# A nanobody against an ArsR family regulator

The starting design is a nanobody (VHH) that sits against a helix and a nearby strand of its target, a bacterial DNA-binding transcriptional regulator of the ArsR family. All structures and outcomes here are computed, and none comes from measurement.

Target sequence: MEKLDAIAALSALAQDTRLDIFRLLVEAGPDGLPAGRIGERLGLPLTTLSFHLNQLKQANLVSFRRESRSLIYSASYPTMKALMGYLSENCCEGDPAACGIGACDPALVPPGIDDETSSRPRVR

Starting nanobody: QVQLVETGGGLVQPGGSLRLSCTASGFTSTNAYENWVRQAPGKGLEWLSGIDGKDGKTYYVDSVKGRFTISRDNAKNTLYLQMNSLQPDDTAVYFCARLFDDEYDEYNLEWYWGQGTQVTVSS

A model of the two together, with the target as the first chain:
């Protein structure tokens, strides 16, 4: 991930509604959620929701697929992993063990994988 | 070709009012959401208000509720934003934008933008 890509992703997440949408989609997992369900869960009108989803999509933080008459949105886990890796690159002078946390190691803790730092909530 | 043109921007004193207009041409769809979005200096885009072209429902971000009113004149194909009680932090470039939401058209998530009109609120 290049610096400009990281700036774009961070800029898209630096907004109240977009942060809520992104976290909801991360929680929903790879199956994602229909746009209508996102709007119901967050109390958002369609036009507001569509605006923010478009901003997140332009930053590569979400994608969608069409199922019949529905658009199903999901978080981009590769983009999330790449962003976390960029932010933690060369942390602690290249010694991640000195920080003692997985945040310096781009190996994420996805659901159902080894979890030495299992303080993170898991929702399915 | 779809073209959106904003007018009505300018300089106004705090507490003043402006009405922005957005005239659209080059499209025939009736299933569009029309919106006002602004960009303050050095800031990102802020969605302000929308109107559903199908049922006329209006939506507002909380910061402009009660001060701004979106409306549409279908005969003139023109979108309006009435802005009252303007304050210096309303200074921005204001864009009209159209979300084309036709479920038979793969562009239903594509936004069409005007060039913007400058609104400056200062004493």
């Amino acid at each position: 991930m290049e610096k400009l890509d990281a700036i774009a992703a961070l800029s898209a997440l630096a907004q109240d509604t977009r942060l809520d949408i992104f976290r909801l989609l991360v929680e929903a997992g790879p199956d994602g959620l229909p746009a209508g369900r996102i709007g119901e869960r967050l109390g958002l009108p369609l036009t507001t929701l569509s605006f923010h989803l478009n901003q997140l999509k332009q930053a590569n933080l979400v994608s969608f697929r069409r199922e019949s008459r529905s658009l199903i949105y999901s978080a981009s886990y590769p983009t999330m992993k790449a962003l976390m890796g960029y932010l933690s690159e060369n942390c602690c002078e290249g010694d991640p063990a000195a920080c003692g946390i997985g945040a310096c190691d781009p190996a994420l803790v996805p659901p159902g994988i080894d979890d030495e730092t299992s303080s993170r909530p898991r929702v399915r | 070709q779809v073209q959106l043109v904003e007018t009505g921007g300018g300089l106004v004193q705090p507490g003043g009012s402006l009405r922005l207009s957005c005239t659209a041409s080059g499209f025939t769809s009736t299933n569009a959401y029309e919106n006002w979005v602004r960009q303050a200096p050095g800031k990102g885009l802020e969605w302000l208000s929308g109107i559903d072209g199908k049922d006329g429902k209006t939506y507002y971000v909380d910061s402009v509720k009660g001060r701004f009113t979106i409306s549409r004149d279908n005969a003139k194909n023109t979108l309006y934003l009435q802005m009252n009680s303007l304050q210096p932090d309303d200074t921005a470039v204001y864009f009209c934008a159209r979300l084309f939401d036709d479920e038979y058209d793969e562009y239903n998530l594509e936004w069409y933008w005007g060039q913007g009109t400058q609104v400056t609120v200062s004493s």

Numbering is sequential along each chain and follows no antibody scheme. In the nanobody's CDR1, Y33 lies against target L46 and T47, and N35 hydrogen-bonds to that threonine. Framework residues V37 and W47 meet target F51, with W47 also reaching target T48. Y59 of CDR2 rests on target P45. In CDR3, L109 touches target L71, and W111 covers target S50, F51 and N54.

Each candidate makes one or two swaps in the parent, the best nanobody so far, and is compared with it.

## CDR2 and the edges of CDR3

What happens with Y59R, which replaces the tyrosine resting on target P45?

Prediction: The candidate ranks far lower, and no reliable binding pose emerges. Aromatic rings pair well with proline, and a flexible, charged arginine is probably a poor substitute.

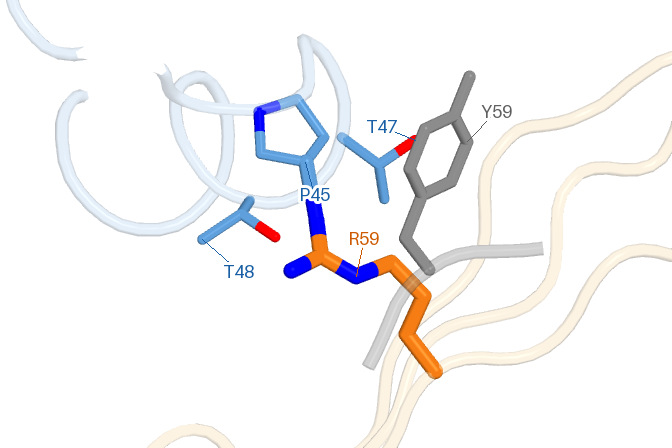
Y59R beside target P45, T47 and T48, with the old side chain gray, the new one orange and target residues blue. Dashes in these pictures mark polar contacts in a single prediction; the description keeps to bonds found in a majority of the models.

How does N108S fare, shortening an asparagine that grazes target L71?

Prediction: It ranks about level with the parent, which stays. Serine makes no lasting contact, suggesting that the original touch contributes little.

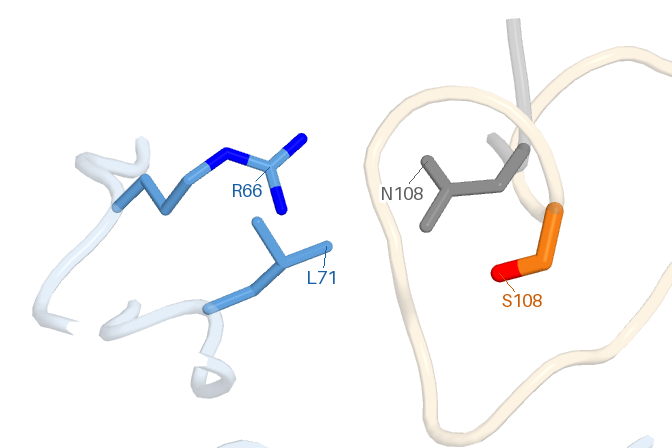
N108S near target R66 and L71.

What about D101Y, where the aspartate only brushes target L46?

Prediction: This candidate ranks higher and becomes the parent. The tyrosine has no consistent target contact, so contacts do not explain the gain. Removing a charge near a hydrophobic leucine may help.

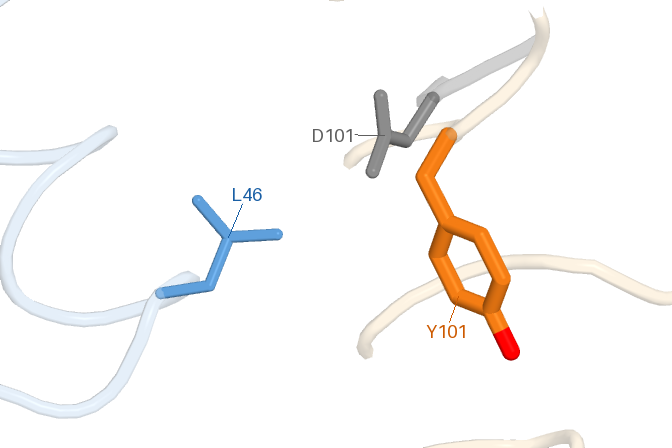
D101Y next to target L46.

## Aromatic residues around the target's helix

What follows from Y33Q/E103Q, given that Y33 lies against target L46 and T47 while E103 has no regular partner?

Prediction: The pair ranks far lower and cannot be placed on the target with confidence. Losing the ring's packing is a plausible cause, though neither swap is tested alone.

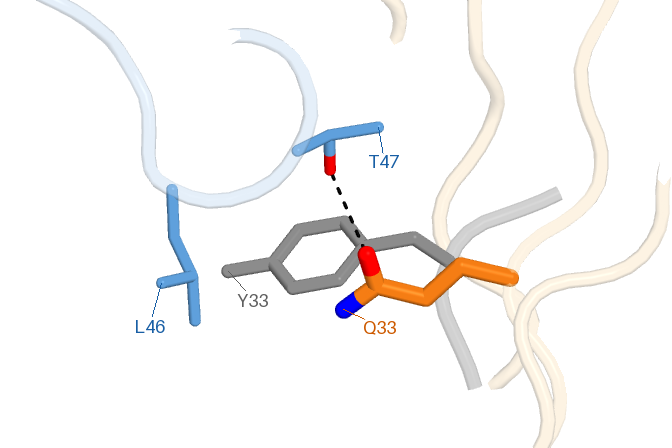
Y33Q with target L46 and T47.

How does Y104F/W111F compare, when Y104 skims target R66 and W111 covers target S50, F51 and N54?

Prediction: It ranks far lower. F104 has no stable contact, while F111 reaches the same residues as the tryptophan. The smaller ring may cover the helix less fully, but the effects of the two swaps cannot be separated.

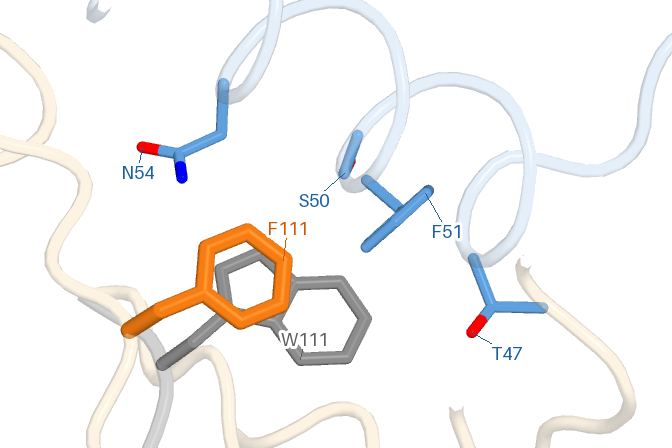
W111F among target T47, S50, F51 and N54.

What does Y59T do, putting a small polar residue in place of the ring on target P45?

Prediction: The design ranks lower. Threonine still touches the proline and hydrogen-bonds to target T47, but nanobody N35 loses its own bond to that residue. Trading one bond for another seems not to make up for the missing ring.

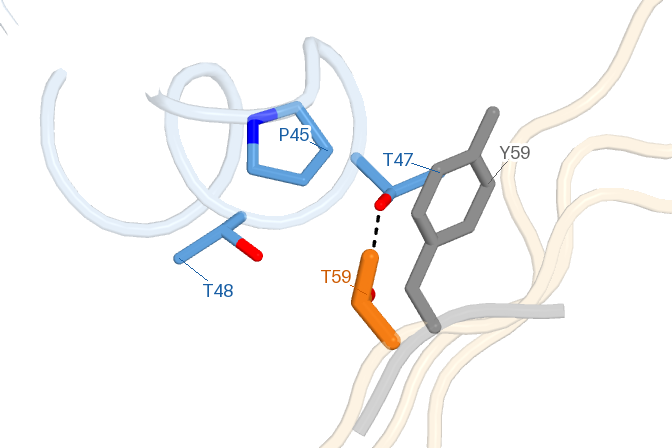
Y59T alongside target P45, T47 and T48.

And Y59M/Y104F, replacing the tyrosine on target P45 and the one that skims target R66?

Prediction: This combination ranks lower. M59 lies against target P45 and T47, and F104 just reaches target R69. A preference for a ring at position 59 would fit all three replacements, although Y104F may contribute here.

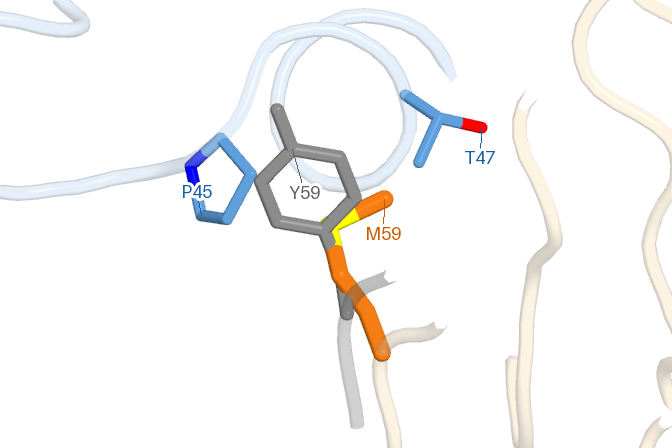
Y59M beside target P45 and T47.

What comes of Y33I/W111V, which puts branched side chains where rings meet target L46 and T47, and target S50, F51 and N54?

Prediction: It ranks far lower, with no dependable pose. Hydrophobic character alone may not replace broad aromatic surfaces, though either swap could be responsible.

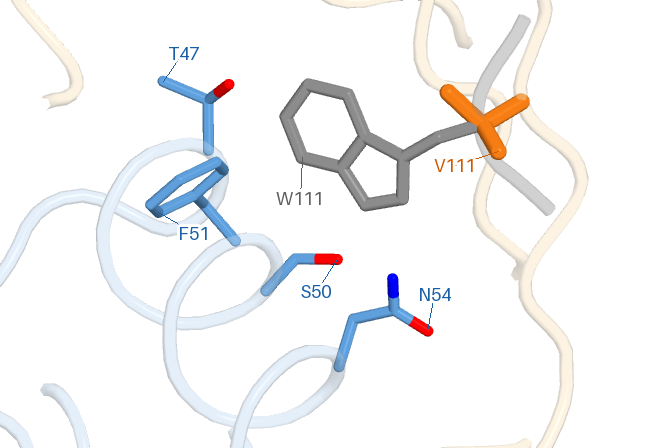
W111V laid onto the parent's pose, with target T47, S50, F51 and N54.

Where does Y33F land, removing only the hydroxyl from the ring against target L46 and T47?

Prediction: It ranks lower, so the parent still carries D101Y alone. Phenylalanine keeps the same partners, and nanobody L45 gains contact with target F51. The hydroxyl appears to matter, but the contacts do not show why.

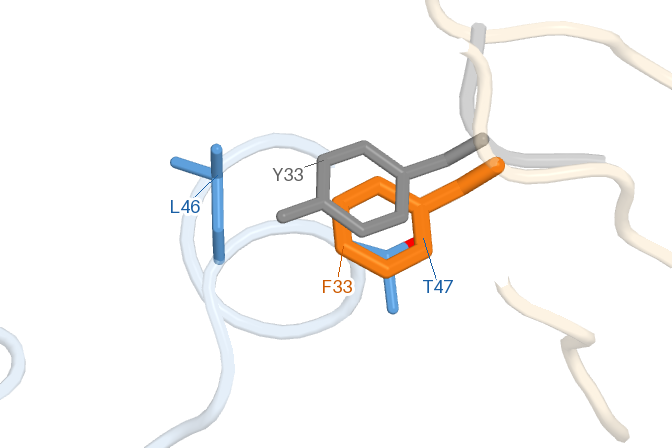
Y33F against target L46 and T47.

## Loop positions bordering the interface

What is the effect of E34M/G53V, at CDR1 and CDR2 positions that make no sustained target contact?

Prediction: The pair ranks higher, and both swaps carry forward. Neither new side chain engages the target. Elsewhere, nanobody L45 meets target F51, nanobody L99 meets target T47, and the backbones of nanobody E106 and target R69 form a hydrogen bond, while W111 loses target N54. One or both swaps may act indirectly, by changing how the loops sit.

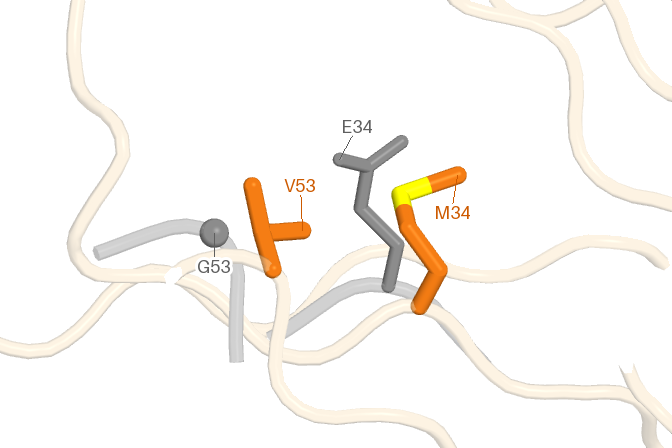
E34M/G53V, with no target residue close enough to draw.

How does Y104D fare, now that the tyrosine lightly touches target R69?

Prediction: Its rank is essentially unchanged, and the parent stays. Aspartate also only grazes the arginine, perhaps too loosely for their opposite charges to count.

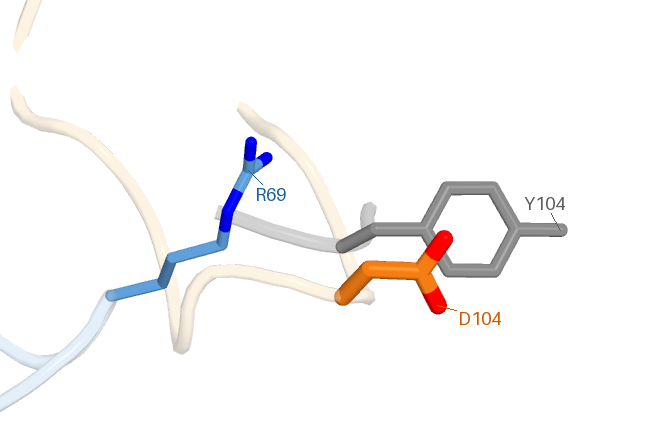
Y104D near target R69.

What about M34L, exchanging a methionine that does not engage the target?

Prediction: The candidate ranks about the same, so methionine is kept. Leucine finds no target partner either, and the position seems to accept both hydrophobic side chains.

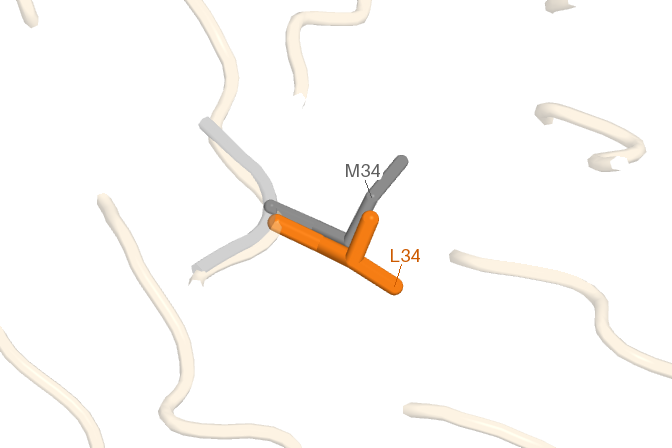
M34L, with no target residue within drawing range.

## CDR3 and CDR1 across strand and helix

What happens with F100D, which puts a charge in place of a phenylalanine that has no lasting target contact?

Prediction: It ranks higher and becomes the parent. The aspartate has no regular target partner, but nanobody Y107 now leans on target F64. The swap may favor a CDR3 shape that fits the strand more closely.

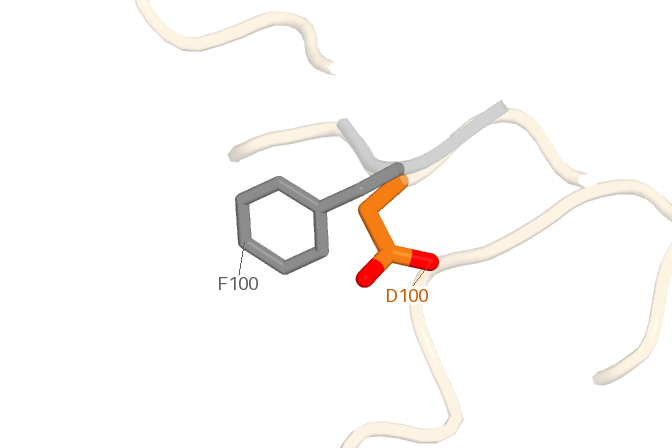
F100D, with no target residue near enough to show.

How does Y107H compare, changing the ring that lies on target F64, R66 and L71?

Prediction: It ranks alongside the parent and is not adopted. Histidine touches target R66, R69 and L71, and hydrogen-bonds to target R66 and the backbone of target S68. These polar contacts may offset the lost packing on target F64.

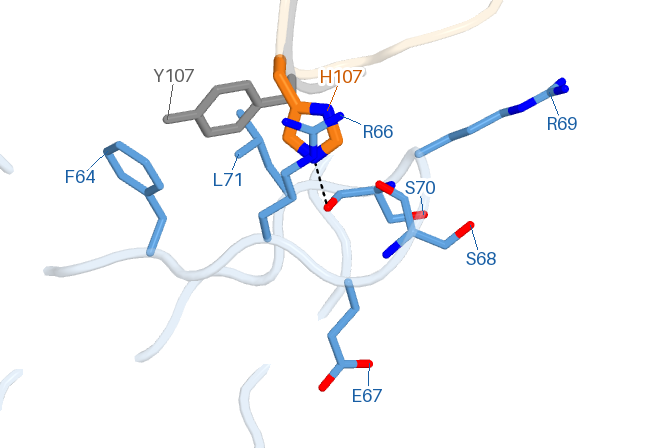
Y107H amid target residues including F64, R66, S68, R69 and L71.

What results from Y33T/Y104E, where Y33 rests on target L46 and T47 and Y104 brushes target R69?

Prediction: This candidate ranks far lower. T33 touches and hydrogen-bonds to target T47 but misses target L46, and E104 only grazes target R69. Nanobody W47 loses target T48, nanobody D105 loses its salt bridge to target R66, and Y107 trades target F64 for S68. Since an acid at position 104 made little difference earlier, Y33T is the likelier cause, though it is not isolated.

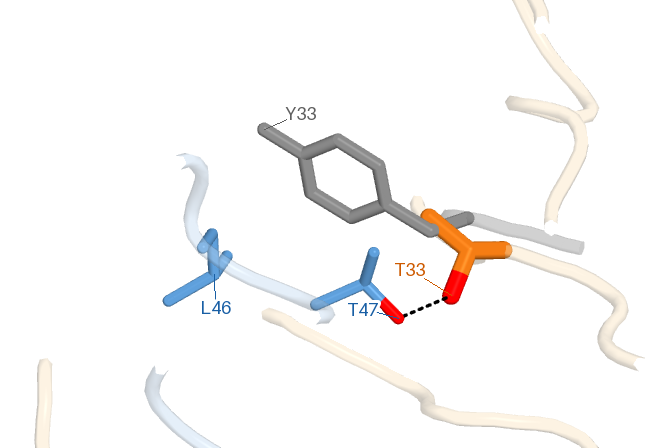
Y33T beside target L46 and T47.

## The interface as a whole

The best design carries E34M/G53V/F100D/D101Y. It ranks far higher than the start, and its interface is predicted with confidence.

Final nanobody: QVQLVETGGGLVQPGGSLRLSCTASGFTSTNAYMNWVRQAPGKGLEWLSGIDVKDGKTYYVDSVKGRFTISRDNAKNTLYLQMNSLQPDDTAVYFCARLDYDEYDEYNLEWYWGQGTQVTVSS

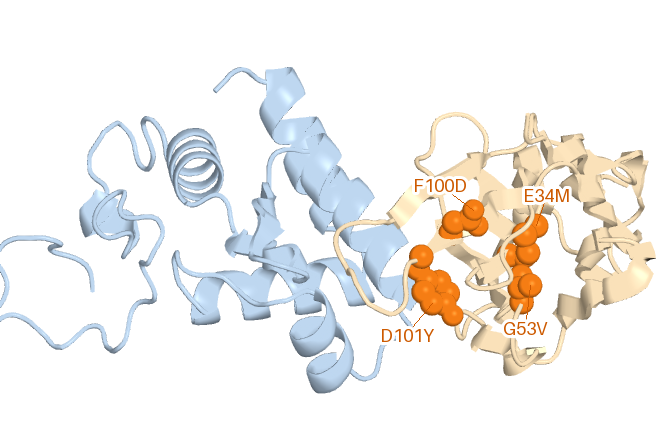
The final complex, with the target pale blue, the nanobody pale orange and side chains that differ from the start as orange spheres.

On the target's helix, the predictions favor broad aromatic and hydrophobic cover. Nanobody V37, L45, W47, W111 and W113 surround target F51, while nanobody Y33, L99, Y101 and L109 gather on target L46. Hydrogen bonds join nanobody N35 to target T47 and W111 to target S50. Tyrosine is the preferred residue among those tried at nanobody positions 33 and 59, the latter facing target P45. Tryptophan looks best at 111, though that evidence comes only from paired swaps.

Along the target's strands and their connecting loop, the predictions favor a mix of polar and ring contacts. Nanobody D105 supplies an acid for target R66, nanobody E106 bonds to the backbone of target R69 and L71, and position 107 takes tyrosine or histidine. Away from direct contact, the favored nanobody has aspartate at 100, and methionine or leucine at 34 together with valine at 53.

The swaps to avoid, by these predictions, are those that shrink or remove the aromatic side chains at nanobody positions 33, 59 and probably 111, even when the replacement offers a new hydrogen bond.